# Fitting antibody loops to an aromatic patch on a SWIM-type domain

Exposed aromatic rings pose a chemical problem for a binder. Their greasy faces offer plenty to cover but little to steer a partner into place, and polar groups lie close by. The site on this SWIM-type domain-containing protein has such rings on both a helix and a loop, and the binder is an antibody Fv. Every structure and outcome here is a computed prediction, with no experiment behind it.

The target: MHSSVIGKIEKANRYARETDRISMDRLSVTFRGDNDTHRVSLEAETWNCNCHYFQSWQTCAHILALQKVLGGMLPEGAQTSLFPSAPESTTLAEPSRA

The starting Fv: VH: EVQLVESGGGLVQPGGSLRLSCAASGFTISDDIMHWVRQAPGKGLEWVASIAPELELASYADSVKGRFTISADTSKNTAYLQMNSLRAEDTAVYYCARLTPEKKKKKKTPIIKMYWGQGTLVTVSS VL: DIQMTQSPSSLSASVGDRVTITCRASQSINNNLAWYQQKPGKAPKLLIYSASSLESGVPSRFSGSRSGTDFTLTISSLQPEDFATYYCQQNKLFLYLTFGQGTKVEIK

Folding the sequences together gives this model.
């Protein structure tokens, strides 16, 4: 009846697969880019990044990457991309993913 | 002075290849999104491909996917369209176009405008 | 995919007429719509951006409006230089553009 430690580990494994249980309200991260390190934040549904591209487009590669990594754990308004999840998808050099 | 100059068009046989170039001046293509848009004789405008060089993202219309490749050389400030396995229905004037935030101001929602080159003719015929 | 349905495909009008051209988006694109004028042998020329904002140097007889997913280009008093083909274009998706089929405006 007792193996509460084993049960807690198994429950944690199940929870880790059920990421729809998770809602991200805020984040602040250091993002190491190819040349520079950047600060990326989310407050409610508002993204911010100190990179040059964000200042022009109000999105950037750093935000897009975090949206992919965090997925449904983000608030719905923070998941919206000005760049579609491509129908087949993908970025440069991914031809078969059409 | 902002300019987009397309080149590389010409006559090619079906199954052949061409590479189109779009030489840009007056702005840095890595900051913007570049498009190829084509227009068959007497027909409407058809989007072909896009690239955001800074994001390393590219996209293609279904009609060209697997045959065409868009690329950018930021050191030459030039976008390219590599067209392989060309077909008669690829015959068109090909326009290079620039999509950019207006005046690059820091705003919550960018105002997006598109600017066009003069076009280059590609004819695919036996 | 976002489809743009433009109508009519052509129209005939006289100088001085009020002309309206419509586009409907298959889903919400907010104000991310542009209108272009194209004359034979020329690249498209931007008239209206953000659904209703007039491009610099474009005559004030051109205007754009939006109601939901329906967009309208209006020429309040058609001039001889306005005989051309007009296209709408969505740019909500920065890497996926879609154009309307075009509307040819002819003198009659």
């Amino acid at each position: 009846m007792h193996s509460s430690v084993i049960g807690k580990i198994e429950k944690a494994n199940r929870y880790a697969r059920e990421t729809d249980r998770i809602s991200m309200d805020r984040l602040s991260v250091t993002f190491r880019g190819d040349n520079d390190t950047h600060r990326v934040s989310l407050e409610a549904e508002t993204w911010n990044c100190n990179c040059h591209y964000f200042q022009s487009w109000q999105t950037c590669a750093h935000i897009l990457a975090l949206q992919k990594v965090l997925g449904g754990m983000l608030p719905e308004g923070a998941q919206t991309s000005l760049f579609p999840s491509a129908p087949e998808s993908t970025t440069l050099a991914e031809p078969s993913r059409a | 002075e902002v300019q987009l100059v397309e080149s590389g068009g010409g006559l090619v046989q079906p199954g052949g290849s061409l590479r189109l170039s779009c030489a840009a001046s007056g702005f840095t293509i890595s900051d913007d999104i570049m498009h190829w848009v084509r227009q068959a004789p007497g027909k409407g405008l058809e989007w072909v491909a896009s690239i955001a060089p800074e994001l390393e993202l590219a996209s293609y219309a279904d009609s060209v996917k697997g045959r065409f490749t868009i690329s950018a050389d930021t050191s030459k400030n030039t976008a390219y369209l590599q067209m392989n396995s060309l077909r008669a229905e690829d015959t068109a004037v090909y326009y290079c176009a620039r999509l950019t935030p207006e005046k690059k101001k820091k705003k919550k929602t960018p105002i997006i405008k598109m600017y066009w080159g003069q076009g280059t003719l590609v004819t695919v015929s036996s | 995919d976002i489809q743009m349905t433009q109508s009519p495909s052509s129209l005939s009008a006289s100088v001085g007429d009020r002309v309206t051209i419509t586009c409907r988006a298959s889903q919400s694109i907010n104000n991310n719509l542009a209108w272009y004028q194209q004359k034979p042998g020329k690249a498209p020329k931007l008239l209206i951006y953000s659904a209703s904002s007039l491009e610099s140097g474009v005559p004030s007889r051109f205007s754009g409006s939006r109601s939901g997913t329906d967009f309208t280009l209006t020429i309040s008093s058609l001039q001889p230089e306005d005989f051309a083909t007009y296209y709408c274009q969505q740019n909500k998706l920065f890497l996926y553009l879609t154009f309307g089929q075009g509307t040819k405006v002819e003198i009659k």

Numbering runs sequentially along each chain. Binder residues are marked heavy-chain or light-chain, and unmarked residues are the target's. Each mutant is compared with the template, the best design so far.

## The contacts around Y53, W57 and F83

Light-chain K92F alters a CDR-L3 lysine that only grazes the target's L82. It leaves the Fv a weaker predicted binder. The phenylalanine merely brushes S81, so the change probably trades a water-friendly charge for a ring with nowhere to settle.

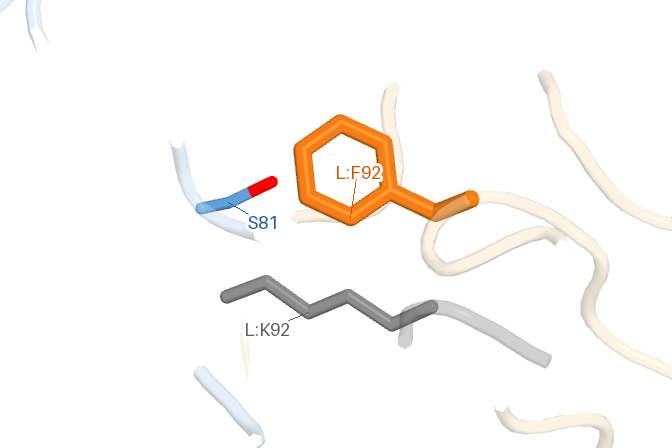
Light-chain K92F beside S81, with the old side chain gray, the new one orange and the target's residues blue. The close-ups each come from a single predicted structure, whose polar contacts are dashed; the text goes by what most predictions agree on, which may be fewer bonds.

Heavy-chain P101L replaces a CDR-H3 proline resting on S56 and W57. With the template as the baseline, predicted affinity falls. Leucine reaches the same residues, but the Fv shifts and loses contacts elsewhere with W57, Q58 and A61. Proline's ring may be holding the loop in shape.

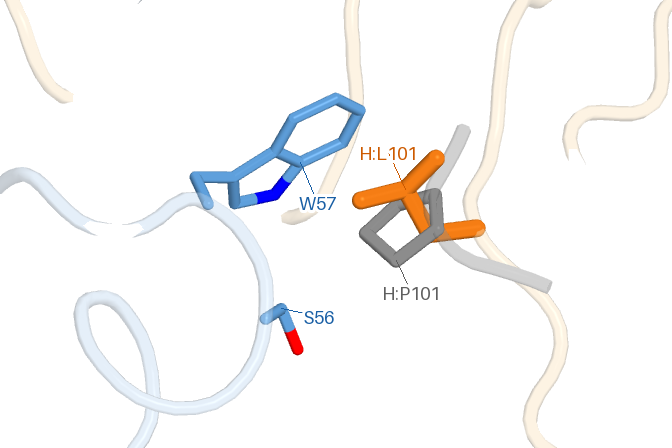
Heavy-chain P101L with S56 and W57.

Heavy-chain L55Y changes a CDR-H2 leucine nestled among Y53, C60, A61, L64 and F83. The computed binding outlook is likely negative. No reliable pose emerges, so one can only guess that tyrosine is too bulky for this hydrophobic niche.

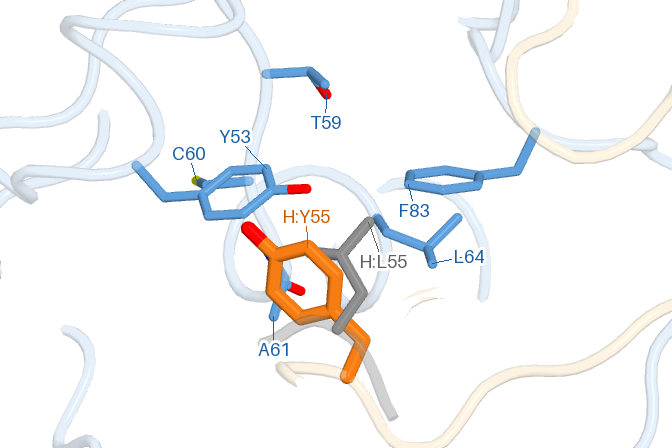
Heavy-chain L55Y with Y53, T59, C60, A61, L64 and F83.

Light-chain L95Y swaps out a leucine lying against F83. This is expected to be a poorer binder than the template. Tyrosine keeps F83 and adds P84, but the pose moves and heavy-chain P110 leaves Q58, so fitting the ring may cost more than it gains.

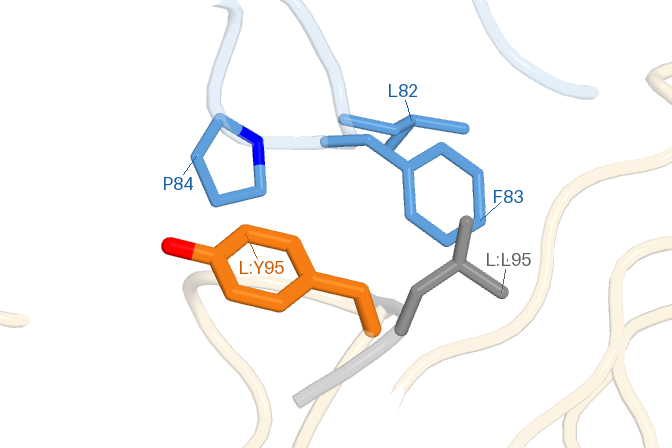
Light-chain L95Y with L82, F83 and P84.

Heavy-chain E54D shortens a glutamate that leans on Y53. The change is predicted to weaken binding. The mutant's placement is too uncertain to show why, though aspartate has less carbon chain to lay against a ring.

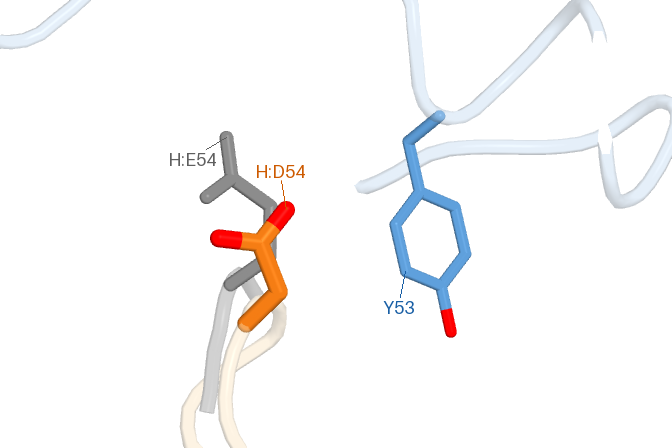
Heavy-chain E54D with Y53.

## W57 and the loop from S81 to P84

Heavy-chain I112L moves the branch point of a CDR-H3 side chain touching W57. Modelled affinity rises, and this mutant becomes the template. Leucine still meets W57, while the Fv resettles: light-chain L93 gains S81 and F83, and light-chain L95 forms a backbone-to-backbone hydrogen bond with L82. A different fit on the tryptophan seems to let the light chain sit more snugly.

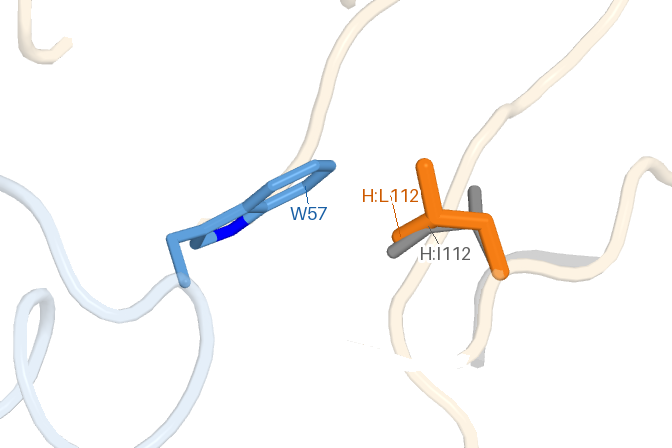
Heavy-chain I112L with W57.

Light-chain Y96G removes a ring that now lies on P84. The predicted outlook for binding is likely neutral, and the tyrosine stays. Glycine hardly reaches P84 and the hydrogen bond to L82 disappears, but added packing by other residues on F83 and P84 may compensate.

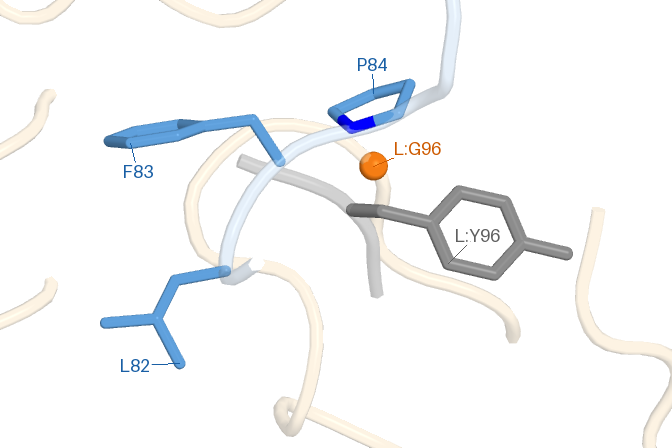
Light-chain Y96G with L82, F83 and P84.

Heavy-chain L57R puts a charge in place of a leucine that skims L64, L82, F83 and E88 through T90. The mutant is predicted to bind less well than the template. Arginine packs against F83, while light-chain L95 loses its hold on L82 in a shifted pose. A charge may be unwelcome beside these greasy residues.

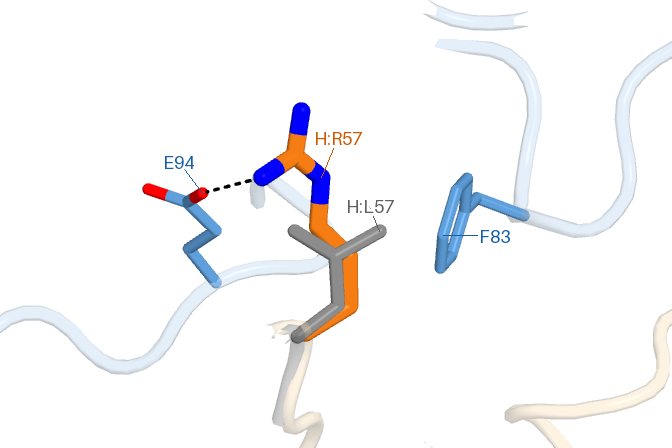
Heavy-chain L57R with F83 and the target's E94, the old binder laid onto the new pose.

Heavy-chain L55F tries another ring where leucine, in this template, touches Y53, C60, A61 and L64. It makes for a weaker predicted binder. Phenylalanine keeps those neighbors and adds F83, but light-chain L93 comes away from S81 through F83, and heavy-chain E56 nears the similarly charged D34. Taken with tyrosine, this suggests a problem of bulk rather than just a hydroxyl.

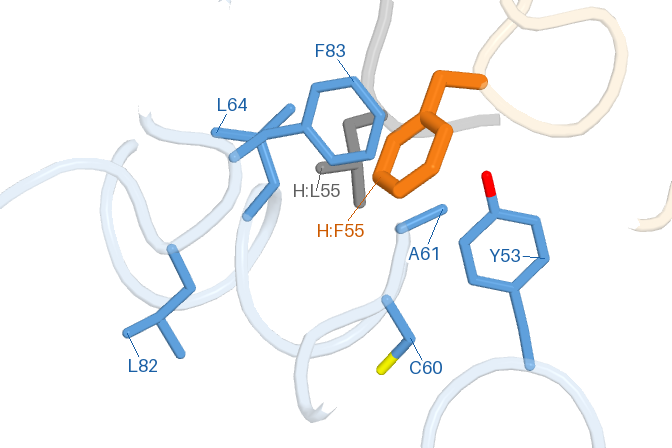
Heavy-chain L55F with Y53, C60, A61, L64, L82 and F83.

## Q58 and the margins of the patch

Heavy-chain P110R replaces the CDR-H3 proline that sits on W57 and Q58. Computed affinity drops below the template's. Arginine packs on W57 and hydrogen-bonds to its backbone, but Q58 is released and the light-chain bond to L82 breaks. The new bond apparently cannot replace proline's compact fit.

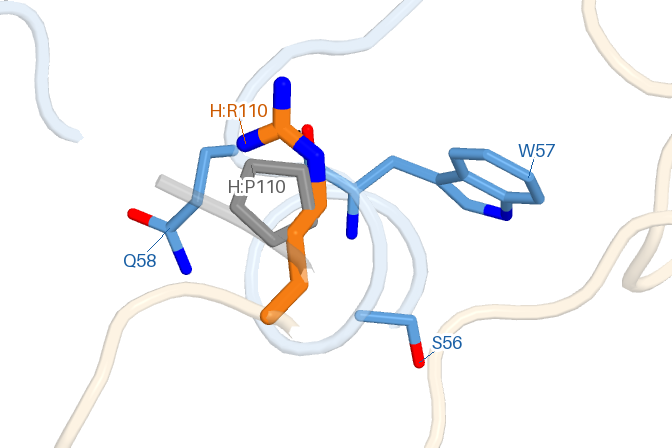
Heavy-chain P110R with S56, W57 and Q58.

Light-chain L93F enlarges a leucine spanning S81, L82, F83 and P84. The expected effect on binding is neutral, so leucine remains. The ring covers the same stretch and light-chain I2 gains P84, but light-chain F94 and L95 lose L82. Gains and losses seem to cancel.

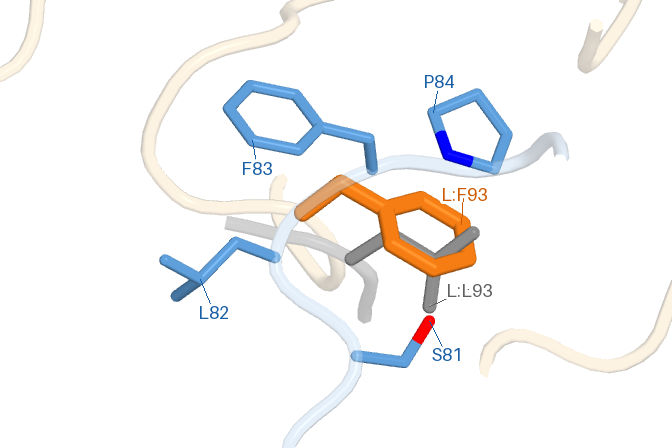
Light-chain L93F with S81, L82, F83 and P84.

Heavy-chain D32N neutralizes a CDR-H1 aspartate in faint contact with Y53 and W57. The mutant is modelled as roughly on par with the template and is not kept. Asparagine only brushes W57, suggesting that this charge matters little.

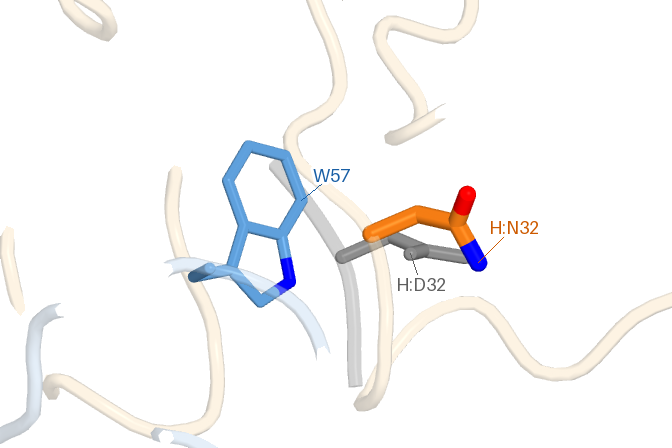
Heavy-chain D32N with W57.

Heavy-chain P110E offers the opposite charge in place of the proline on W57 and Q58. The result is a weaker binder in the prediction. Glutamate finds no lasting contact, and light-chain L93 slips off S81 through F83. Since both charges cost something, the loss of proline's shape is a plausible common cause.

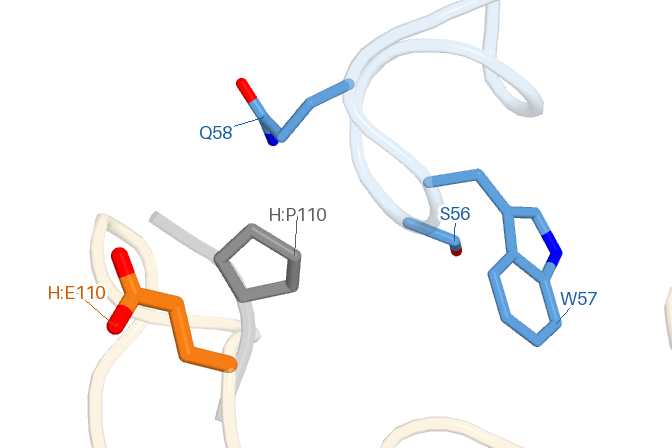
Heavy-chain P110E with S56, W57 and Q58.

Heavy-chain L57F gives a ring to the leucine that skims L64, L82, F83 and E88 through T90. Predicted affinity stays near baseline, and the template is unchanged. Phenylalanine gains F83 and loses the same light-chain contacts as arginine, with heavy-chain E56 also approaching D34. An uncharged ring may pack well enough on F83 to offset that.

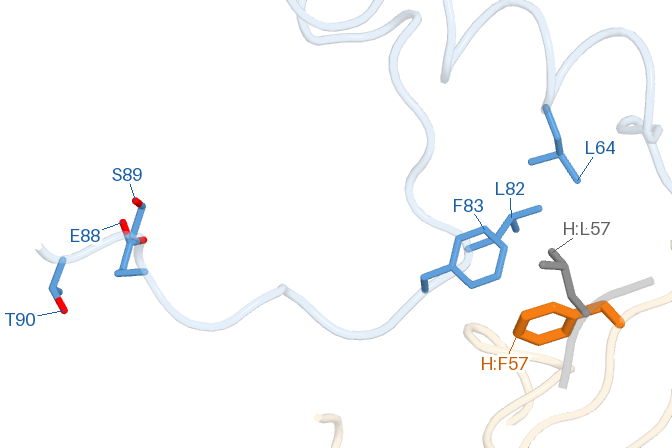
Heavy-chain L57F with L64, L82, F83, E88, S89 and T90.

## The surface from S56 and W57 across to L82

Light-chain F94P exchanges a phenylalanine touching W57 and L82 for a small, rigid ring. The computed binding outlook is likely positive, and this becomes the template. Proline keeps both contacts and adds F83. Heavy-chain I33 and L55 also gain F83 and heavy-chain P110 reaches L82, although light-chain L93 loses S81 and F83 and the backbone bond to L82 goes. Less bulk probably lets both chains close around the target's side chains.

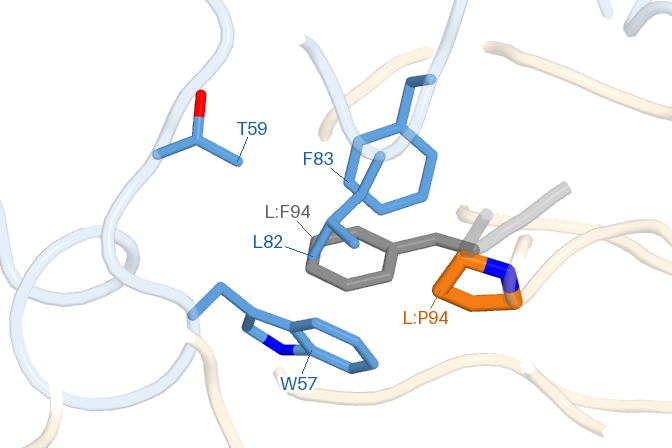
Light-chain F94P with W57, T59, L82 and F83.

Light-chain P94Y puts an aromatic back where proline bridges W57, L82 and F83. It is expected to be a poorer binder than the template. Tyrosine packs on W57 and L82 and hydrogen-bonds to the W57 backbone, and the backbone bond to L82 returns. Yet heavy-chain I33, L55 and L57 all leave F83, which suggests that enclosing F83 is worth more than these bonds.

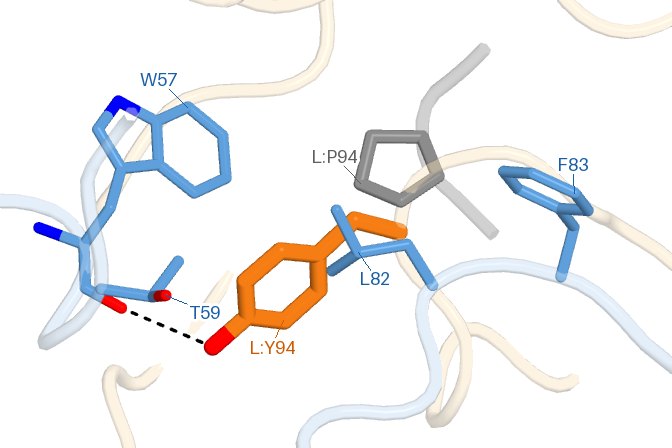
Light-chain P94Y with W57, T59, L82 and F83.

Heavy-chain P101N places a polar amide where proline rests on S56 and W57. The Fv is predicted to be a far weaker binder. Asparagine packs on S56 and bonds to its backbone but gives up W57. Heavy-chain L99 picks up W57, while heavy-chain P110 loses W57 and L82 and heavy-chain D31 loses its hydrogen bond to H52. Sacrificing both rigidity and nonpolar surface may explain the size of the drop.

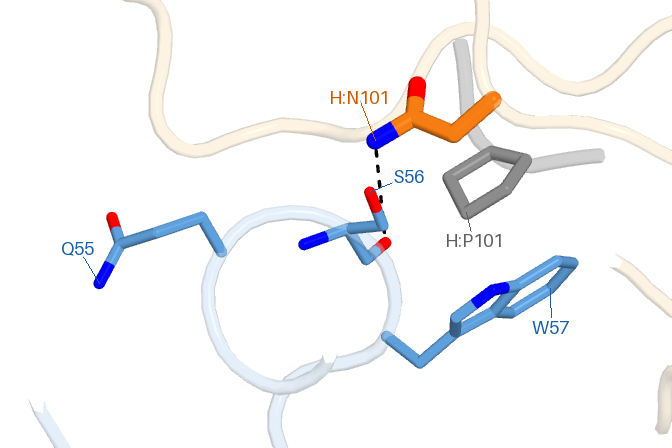
Heavy-chain P101N with Q55, S56 and W57.

Heavy-chain P101V substitutes a nonpolar residue of similar size for that same proline on S56 and W57. Against the template, modelled affinity declines. Valine keeps both contacts and light-chain Y96 gains R97, but light-chain P94 leaves W57 and light-chain L93 leaves P84. As with leucine, greasiness alone seems no substitute for proline's constrained backbone.

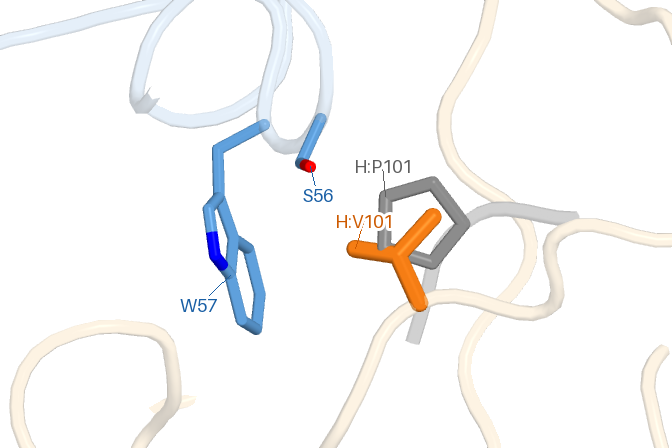
Heavy-chain P101V with S56 and W57.

## The whole interface

The best design carries heavy-chain I112L and light-chain F94P. It has a confidently modelled interface and is predicted to bind far better than the starting Fv.

Its sequence: VH: EVQLVESGGGLVQPGGSLRLSCAASGFTISDDIMHWVRQAPGKGLEWVASIAPELELASYADSVKGRFTISADTSKNTAYLQMNSLRAEDTAVYYCARLTPEKKKKKKTPILKMYWGQGTLVTVSS VL: DIQMTQSPSSLSASVGDRVTITCRASQSINNNLAWYQQKPGKAPKLLIYSASSLESGVPSRFSGSRSGTDFTLTISSLQPEDFATYYCQQNKLPLYLTFGQGTKVEIK

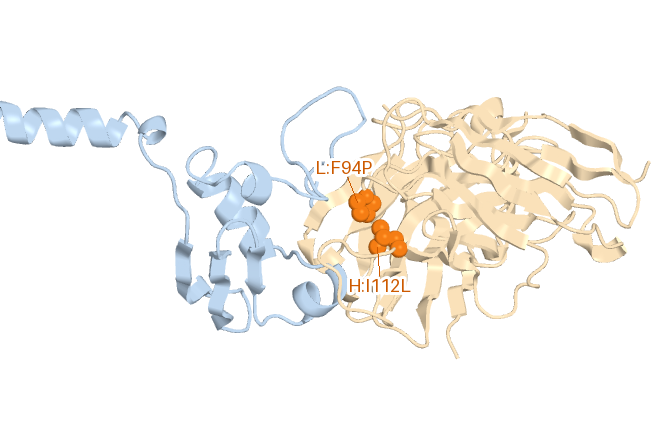
The final complex, with the target pale blue, the binder pale orange and the side chains that differ from the start as orange spheres.

The predictions favor compact nonpolar side chains gathered around the target's W57 and F83. For W57, that means prolines at heavy-chain 101 and 110, leucine at heavy-chain 112 and proline at light-chain 94, which also reaches L82 and F83. Heavy-chain I33 touches both aromatics, and light-chain L95 helps cover F83. The niche beside Y53 prefers leucine at heavy-chain 55, with glutamate rather than aspartate next door at 54.

The margins appear more forgiving, accepting asparagine at heavy-chain 32, phenylalanine at heavy-chain 57 or light-chain 93, and glycine at light-chain 96. The predictions argue against aromatics at heavy-chain 55 and light-chain 92, 94 and 95, arginine at heavy-chain 57, and replacing either CDR-H3 proline, even when the substitute gains a hydrogen bond.